# Mutations at the interface of a minibinder with a DUF1553 domain-containing protein

Target, a DUF1553 domain-containing protein from an Acidobacteriota bacterium: MQALNLLNDPVFFEAAQGLAMRILSEKKGGTADRIRYGFELCTSRPPDSDEIQRLTLYFNRQRDSLKSEPNAVPAMFPNRIDGTDPVDAAAWTGVSSVLLNLDEFITRE

Starting binder, 72 residues: SVQHARKEMLEFLVPVFELRVLRMSPEKAREAKRRIAAIQSRMERAAASGRLTAEMLRELAEAQQSIIEELQ

Structure prediction before any mutation:
């Protein structure tokens, strides 16, 4: 119940957008490098290979979904980042939502 | 569409649970996977056929939370 309630909370959604912006602006490597960065920000430890794989799979699913629903892209991530595909930026909001749910302080409610 | 939104919620809930299970001991992880398997399969089939309901999503989220609280 808690994870589903947070997904519909506009404050939580804004935090996910903020984390996505931080990951995109502060880390320039590939998807795995960005997952490591965001994961460490949320959990204070590095992810293992299974965690990277699961999060990479989710990122790719989000990209595919957003490609098929282009009107959802600005709703997920309304900002522009030079050099970043808007679909990718929106997918990082989705990944950031999952990462924030791993932070026990945020999910304790 | 409503079904698209519900599919997105399902696709969010599954990886959140899987990542929490990866942090359990191997014995507890096996039990967690065993307990969630039938419910999750049913939700995935309902999503694929356009029959996913809000009640099903609540059922899954509650089962996930119960498992995490009991085995963590």
């Amino acid at each position: 119940m808690q994870a589903l309630n947070l997904l519909n909370d506009p404050v939580f959604f804004e935090a996910a957008q903020g984390l996505a912006m931080r990951i995109l602006s502060e880390k320039k490597g590939g998807t795995a490098d960005r997952i490591r960065y965001g994961f460490e920000l949320c959990t204070s430890r590095p992810p293992d290979s299974d965690e990277i794989q699961r999060l990479t799979l989710y990122f790719n699913r989000q990209r595919d979904s957003l490609k098929s629903e282009p009107n959802a892209v600005p709703a997920m991530f309304p900002n522009r980042i030079d050099g970043t595909d808007p679909v990718d930026a929106a997918a990082w909001t989705g990944v950031s939502s999952v990462l924030l749910n791993l932070d026990e302080f945020i999910t304790r409610e | 569409s409503v079904q698209h939104a519900r599919k997105e919620m399902l696709e969010f809930l599954v990886p959140v649970f899987e990542l929490r299970v990866l942090r359990m001991s191997p014995e507890k992880a096996r039990e967690a996977k065993r307990r969630i398997a039938a419910i999750q399969s049913r939700m995935e089939r309902a999503a694929a056929s356009g029959r996913l309901t809000a009640e099903m999503l609540r059922e899954l989220a509650e089962a996930q939370q119960s498992i995490i609280e009991e085995l963590q």

The site was largely helical, and the binder met it mainly through helix 1. Binder Met9, Phe12, Pro15, Val16 and Leu19 covered a hydrophobic surface that included target Leu4, Leu7, Leu55, Tyr58, Val98 and Leu102. At one end, binder His4 and Glu8 faced a polar rim formed by target Gln62, Ser65 and Glu69. At the other, binder Glu18, Leu22 and Arg23 met a charged edge of target Arg45, Asp50, Glu51 and Arg54. Binder helix 3 rested against target Met1 and Leu4.

All complexes described here were computed models, and the binding outcomes were predicted from them, not measured. Each mutant of the binder was made from, and compared with, the best design up to that point, called the baseline.

## The polar rim and the charged edge

E8Q was expected to make little difference to binding, and the baseline stayed as it was. Binder Glu8 had hydrogen-bonded to target Gln62 and Ser65, whereas glutamine kept only the bond to Ser65. The negative charge at this position appeared dispensable.

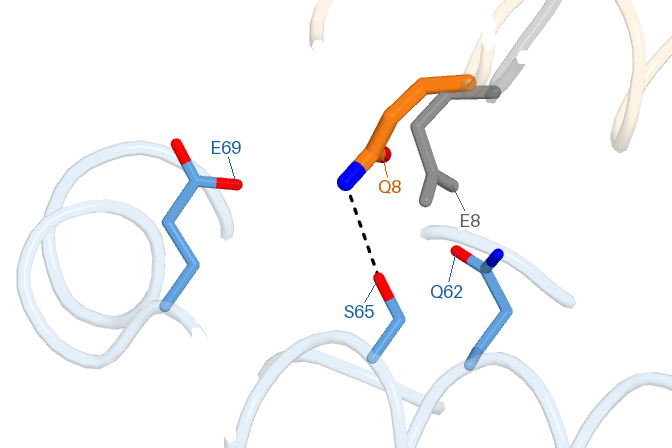
E8Q beside target Gln62, Ser65 and Glu69, with the old side chain in gray, the new one in orange and target residues in blue. Here and below, any dashes link polar atoms that lie close in one sampled model; a bond that most other predictions lack is treated as absent in the text.

R20H was expected to hurt and was not kept. Binder Arg20 had only grazed target Asn101, Leu102 and Thr107, and the mutant could not be placed reliably on the target. Histidine is shorter and mostly uncharged, but such light contacts did not explain the loss.

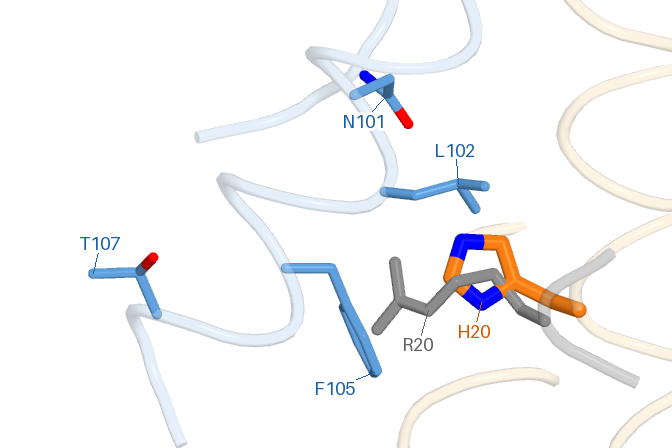
R20H with target Asn101, Leu102, Phe105 and Thr107.

The double mutant E18Q/L22Q was expected to hurt badly and was discarded. Binder Glu18 had formed a salt bridge with target Arg54, while binder Leu22 lay against target Asp50 and Glu51. No dependable model of the new complex emerged. The glutamines removed both a charge and a nonpolar surface, and either loss could have been responsible.

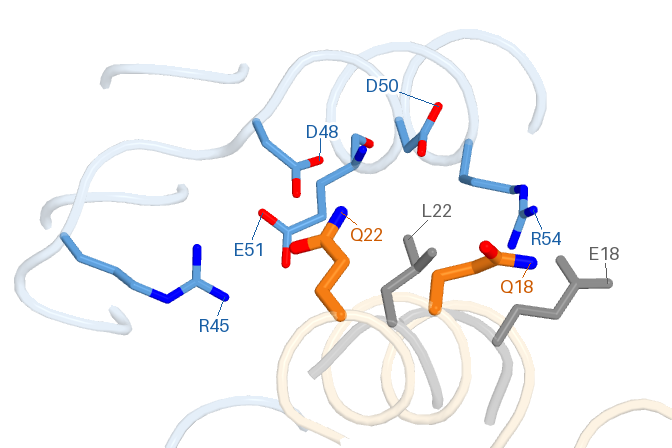
E18Q/L22Q laid onto the baseline pose, with target Arg45, Asp48, Asp50, Glu51 and Arg54.

## The hydrophobic center

E8Q/F12M was expected to help, and it became the baseline. Binder Met12 kept the contacts of Phe12 with target Leu7, Ser97 and Val98, and exchanged target Ala3 for Asn101. Binder Gln8 lost the hydrogen bonds of Glu8 and only brushed target Gln62 and Met76. Elsewhere, binder Leu13 reached target Leu7, and binder Leu19 reached target Arg54. Because E8Q alone had been neutral, the gain pointed to F12M, at least alongside Gln8. The flexible methionine may have let the helix settle differently.

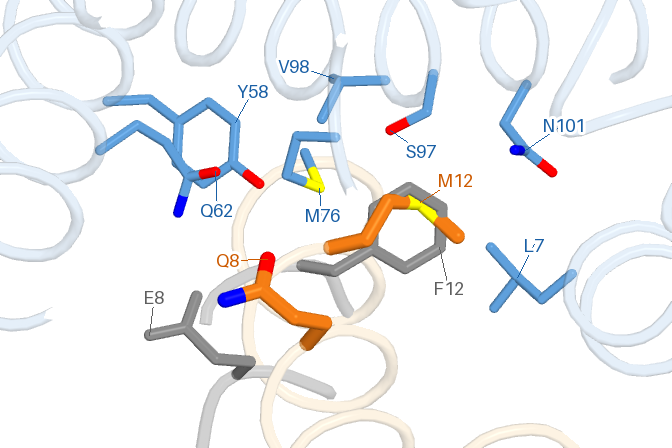
E8Q/F12M with target Leu7, Gln62, Met76, Ser97, Val98 and Asn101.

Together, V16L/R20D/R58I were expected to hurt severely, and none was retained. Binder Val16 had sat against target Val98, Asn101 and Phe105, binder Arg20 against target Phe105, and binder Arg58 against target Leu4. The mutant's position on the target was uncertain. Crowding by the larger leucine and charge reversal at position 20 were plausible causes, but the three mutations could not be separated.

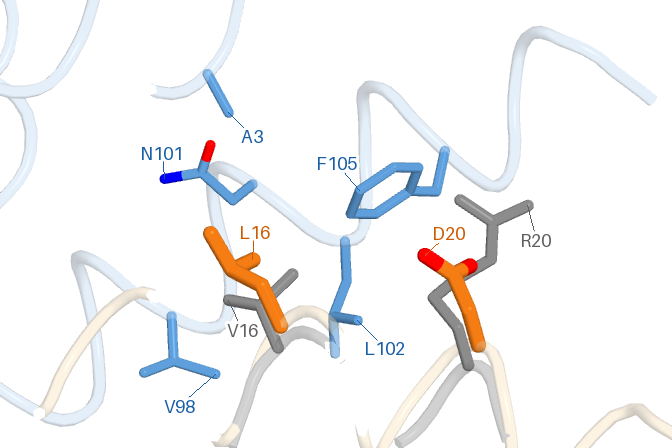
V16L and R20D laid onto the baseline pose, with target Val98, Asn101, Leu102 and Phe105.

## The edges of the hydrophobic surface

On its own, L22D was expected to hurt greatly, so leucine stayed. Binder Leu22 had rested on target Asp50 and Glu51. Although the mutant gave no trustworthy arrangement, an aspartate there would bring negative charge next to acidic side chains, making repulsion a reasonable part of the explanation.

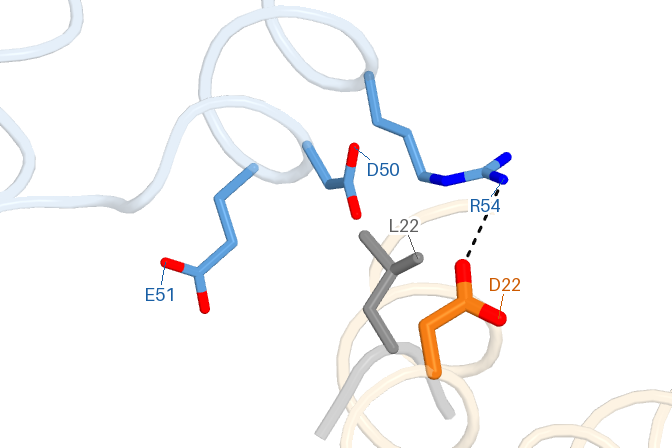
L22D with target Asp50, Glu51 and Arg54.

L13V/E18T was rejected, as it was expected to hurt by a wide margin. In the baseline, binder Leu13 touched target Leu7 and binder Glu18 paired with target Arg54. The new contacts could not be established. Threonine cannot form that salt bridge and valine has less reach than leucine, so this mutant alone did not show which mattered.

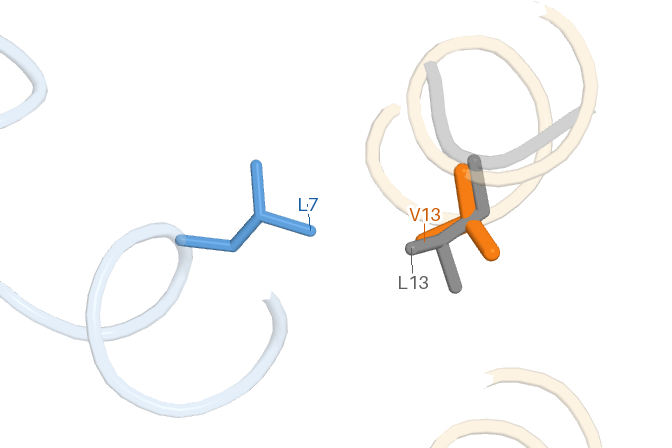
L13V laid onto the baseline pose, beside target Leu7.

The triple mutant E11D/R23A/E62K was expected to hurt heavily and was dropped. Binder Glu11 had made a backbone hydrogen bond with target Tyr58 and a hydrogen bond to target Gln62. Binder Arg23 had formed a salt bridge with target Glu51, despite lying near the positive target Arg45, and binder Glu62 had leaned on target Met1. With no reliable model of the mutant, the loss could not be assigned to the shortened acid, the missing arginine or the reversed charge.

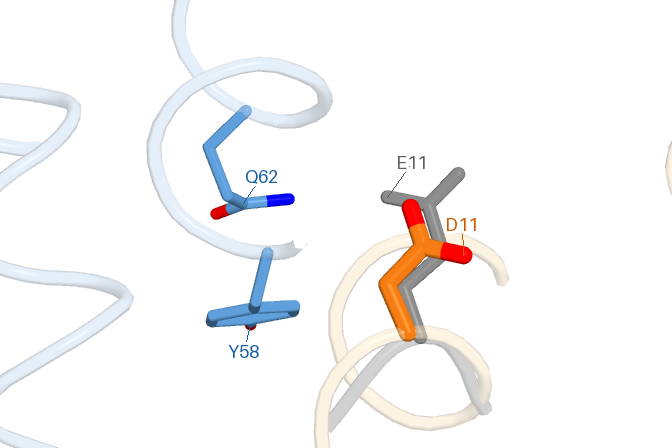
E11D with target Tyr58 and Gln62.

L22A was expected to hurt sharply, leaving the baseline unchanged. Alanine removed most of the side chain that had covered target Asp50 and Glu51, and the binder found no well-defined placement. Since alanine is uncharged, repulsion could not explain both single mutants at this position. Their shared defect was more likely the loss of leucine's nonpolar bulk, which can lie against the methylene groups of acidic residues.

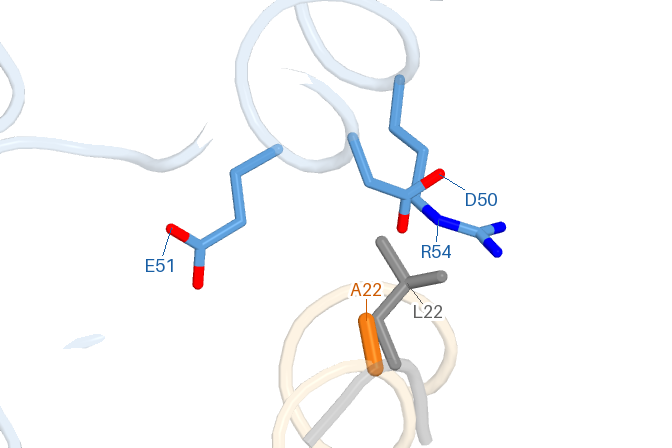
L22A with target Asp50, Glu51 and Arg54.

Q8N/E18A was expected to hurt a great deal and was set aside. Binder Gln8 had made only glancing contact with target Gln62 and Met76, whereas binder Glu18 held the salt bridge to target Arg54. The mutant complex was poorly defined. Every mutant lacking Glu18 had fared much worse, which suggested that the bridge mattered, although each carried a second mutation.

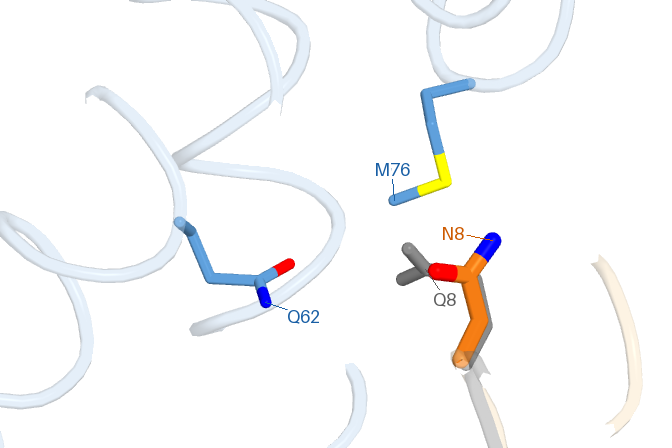
Q8N laid onto the baseline pose, with target Gln62 and Met76.

## The amino-terminal ends of binder and target

H4F/M12F/K28Q was expected to help greatly and was adopted as the baseline. Binder His4 had hydrogen-bonded to target Glu69, whereas Phe4 lay across target Ser65, Glu69 and Ala72. The restored binder Phe12 kept the methionine's contacts and regained target Ala3. Binder residue 28, in helix 2, had no persistent contact in either form. Hydrogen bonds appeared from binder Gln8 to target Gln62 and from binder Glu11 to target Ser65, while binder Leu19 lost target Arg54.

This design differed from the neutral E8Q mutant only at positions 4 and 28. Aromatic packing on the rim was therefore the likeliest source of the gain, although H4F was never tested alone.

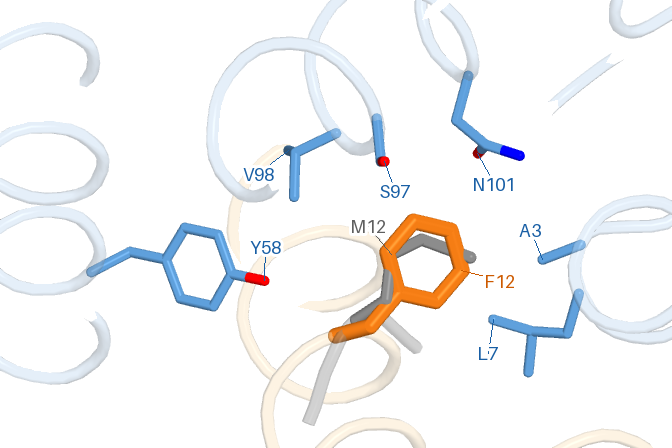
M12F with target Ala3, Leu7, Tyr58, Ser97, Val98 and Asn101.

In helix 3, Q65E was expected neither to help nor to hurt, and it was not kept. Binder Gln65 had made no lasting contact, while glutamate hydrogen-bonded to the backbone of target Met1 and Gln2 and lay against Met1. These peripheral bonds may have done little more than replace bonds to water.

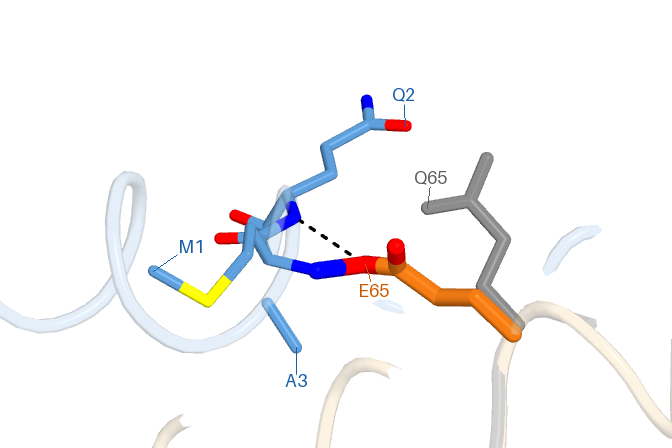
Q65E with target Met1, Gln2 and Ala3.

## The surface around target Tyr58 and Leu55

P15A was expected to help substantially and was carried into the baseline. Binder Pro15 had touched target Tyr58 and Val98, and alanine kept only Tyr58. Binder Leu19 regained target Arg54 and binder Arg23 formed a salt bridge with target Asp48, while binder Glu11 lost its bond to target Ser65. Proline lacks the amide hydrogen needed for regular helical bonding, so alanine probably allowed a better-formed helix, improving the fit beyond its own position.

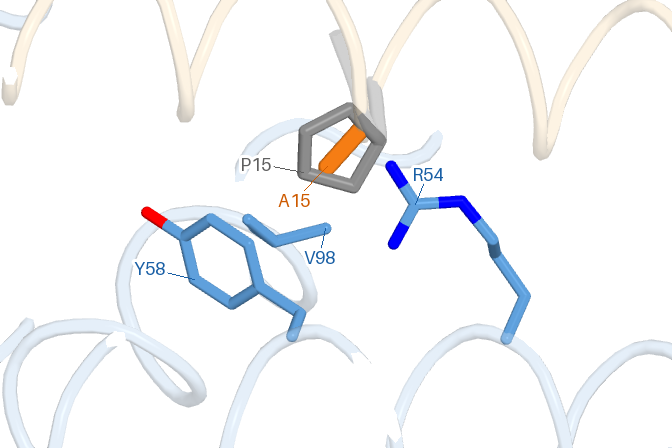
P15A with target Arg54, Tyr58 and Val98.

One turn along the helix, L19F was expected to hurt severely, and leucine was retained. Phenylalanine kept the contacts of binder Leu19 with target Glu51, Arg54, Leu55 and Leu102 and added Val98. Binder Phe4 also reached target Leu66, and binder Ala61 reached target Met1. However, binder Val16 lost target Val98, binder Glu18 lost its packing against target Arg54, and binder Arg23 lost its bridge to target Asp48. The ring seemed too large to fit without displacing its neighbors.

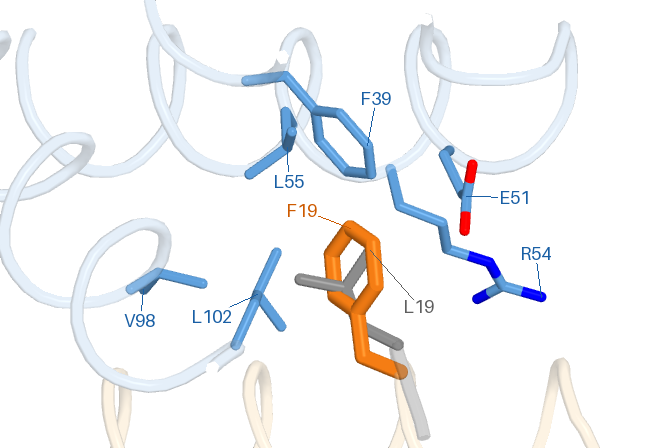
L19F with target Phe39, Glu51, Arg54, Leu55, Val98 and Leu102.

## The patch at target Leu4 and Leu7

With L13V, predicted binding stayed about level, and the baseline stood. Both leucine and valine touched target Leu4, although binder Arg23 lost its salt bridge to target Asp48 in the mutant. This tolerance suggested that E18T had been the harmful part of L13V/E18T, though the baseline had since changed.

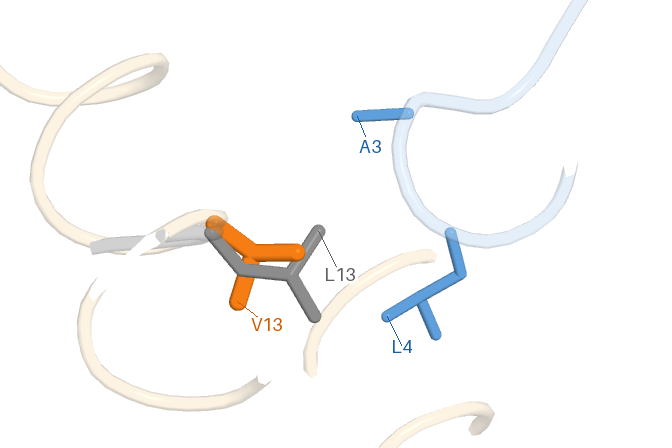
L13V with target Ala3 and Leu4.

M9I/Q65E was expected to have no appreciable effect and was not adopted. Binder Met9 had spanned target Leu4 and Leu7, whereas isoleucine reached only Leu7, and binder Arg58 picked up contact with target Leu4. Binder Gln65 had skimmed target Met1 and Gln2, while glutamate lay against Met1 and hydrogen-bonded to its backbone. The bridge from binder Arg23 to target Asp48 was again lost without evident net cost.

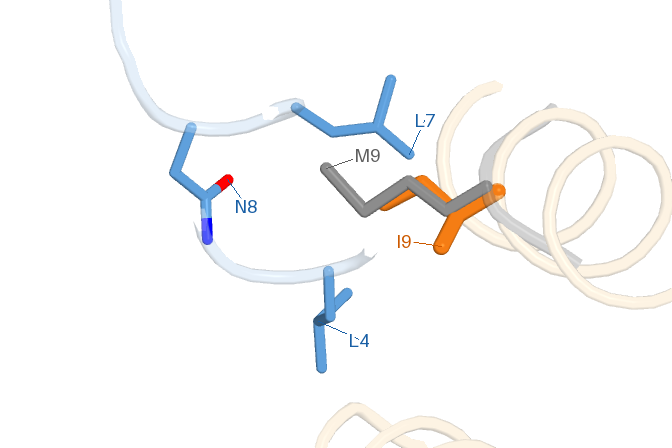
M9I with target Leu4, Leu7 and Asn8.

## The whole interface

The best design was the baseline established by P15A. It carried H4F/E8Q/P15A/K28Q and was predicted to bind far better than the starting binder, with a confidently modeled interface.

Final binder: SVQFARKQMLEFLVAVFELRVLRMSPEQAREAKRRIAAIQSRMERAAASGRLTAEMLRELAEAQQSIIEELQ

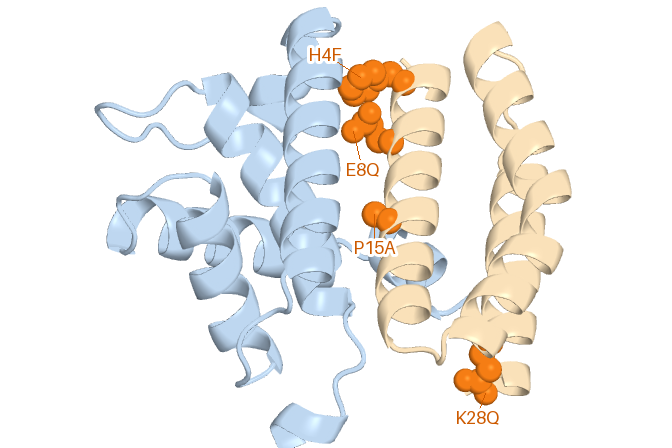
The final complex, with the target in pale blue, the binder in pale orange and side chains that differ from the start as orange spheres.

The predictions favored a regular helix presenting a nonpolar face to target Leu4, Leu7, Leu55, Tyr58, Val98 and Leu102. Binder Met9, Phe12, Leu13, Ala15, Val16 and Leu19 formed that face. Alanine was strongly preferred to proline at position 15, and leucine to phenylalanine at 19. Position 12 accommodated a large hydrophobic residue, either phenylalanine or methionine, while positions 9 and 13 appeared to tolerate branched aliphatic replacements.

At the charged edge, the models favored binder Leu22 against target Asp50 and Glu51 and, on less direct evidence, binder Glu18 opposite target Arg54. At the polar rim, they appeared to favor phenylalanine at binder position 4 and accepted glutamate or glutamine at 8. Extra hydrogen bonds from binder position 65 brought no predicted benefit. The changes they disfavored were a small or acidic residue at 22, aromatic bulk at 19, histidine in place of Arg20 and, probably, loss of the negative charge at 18.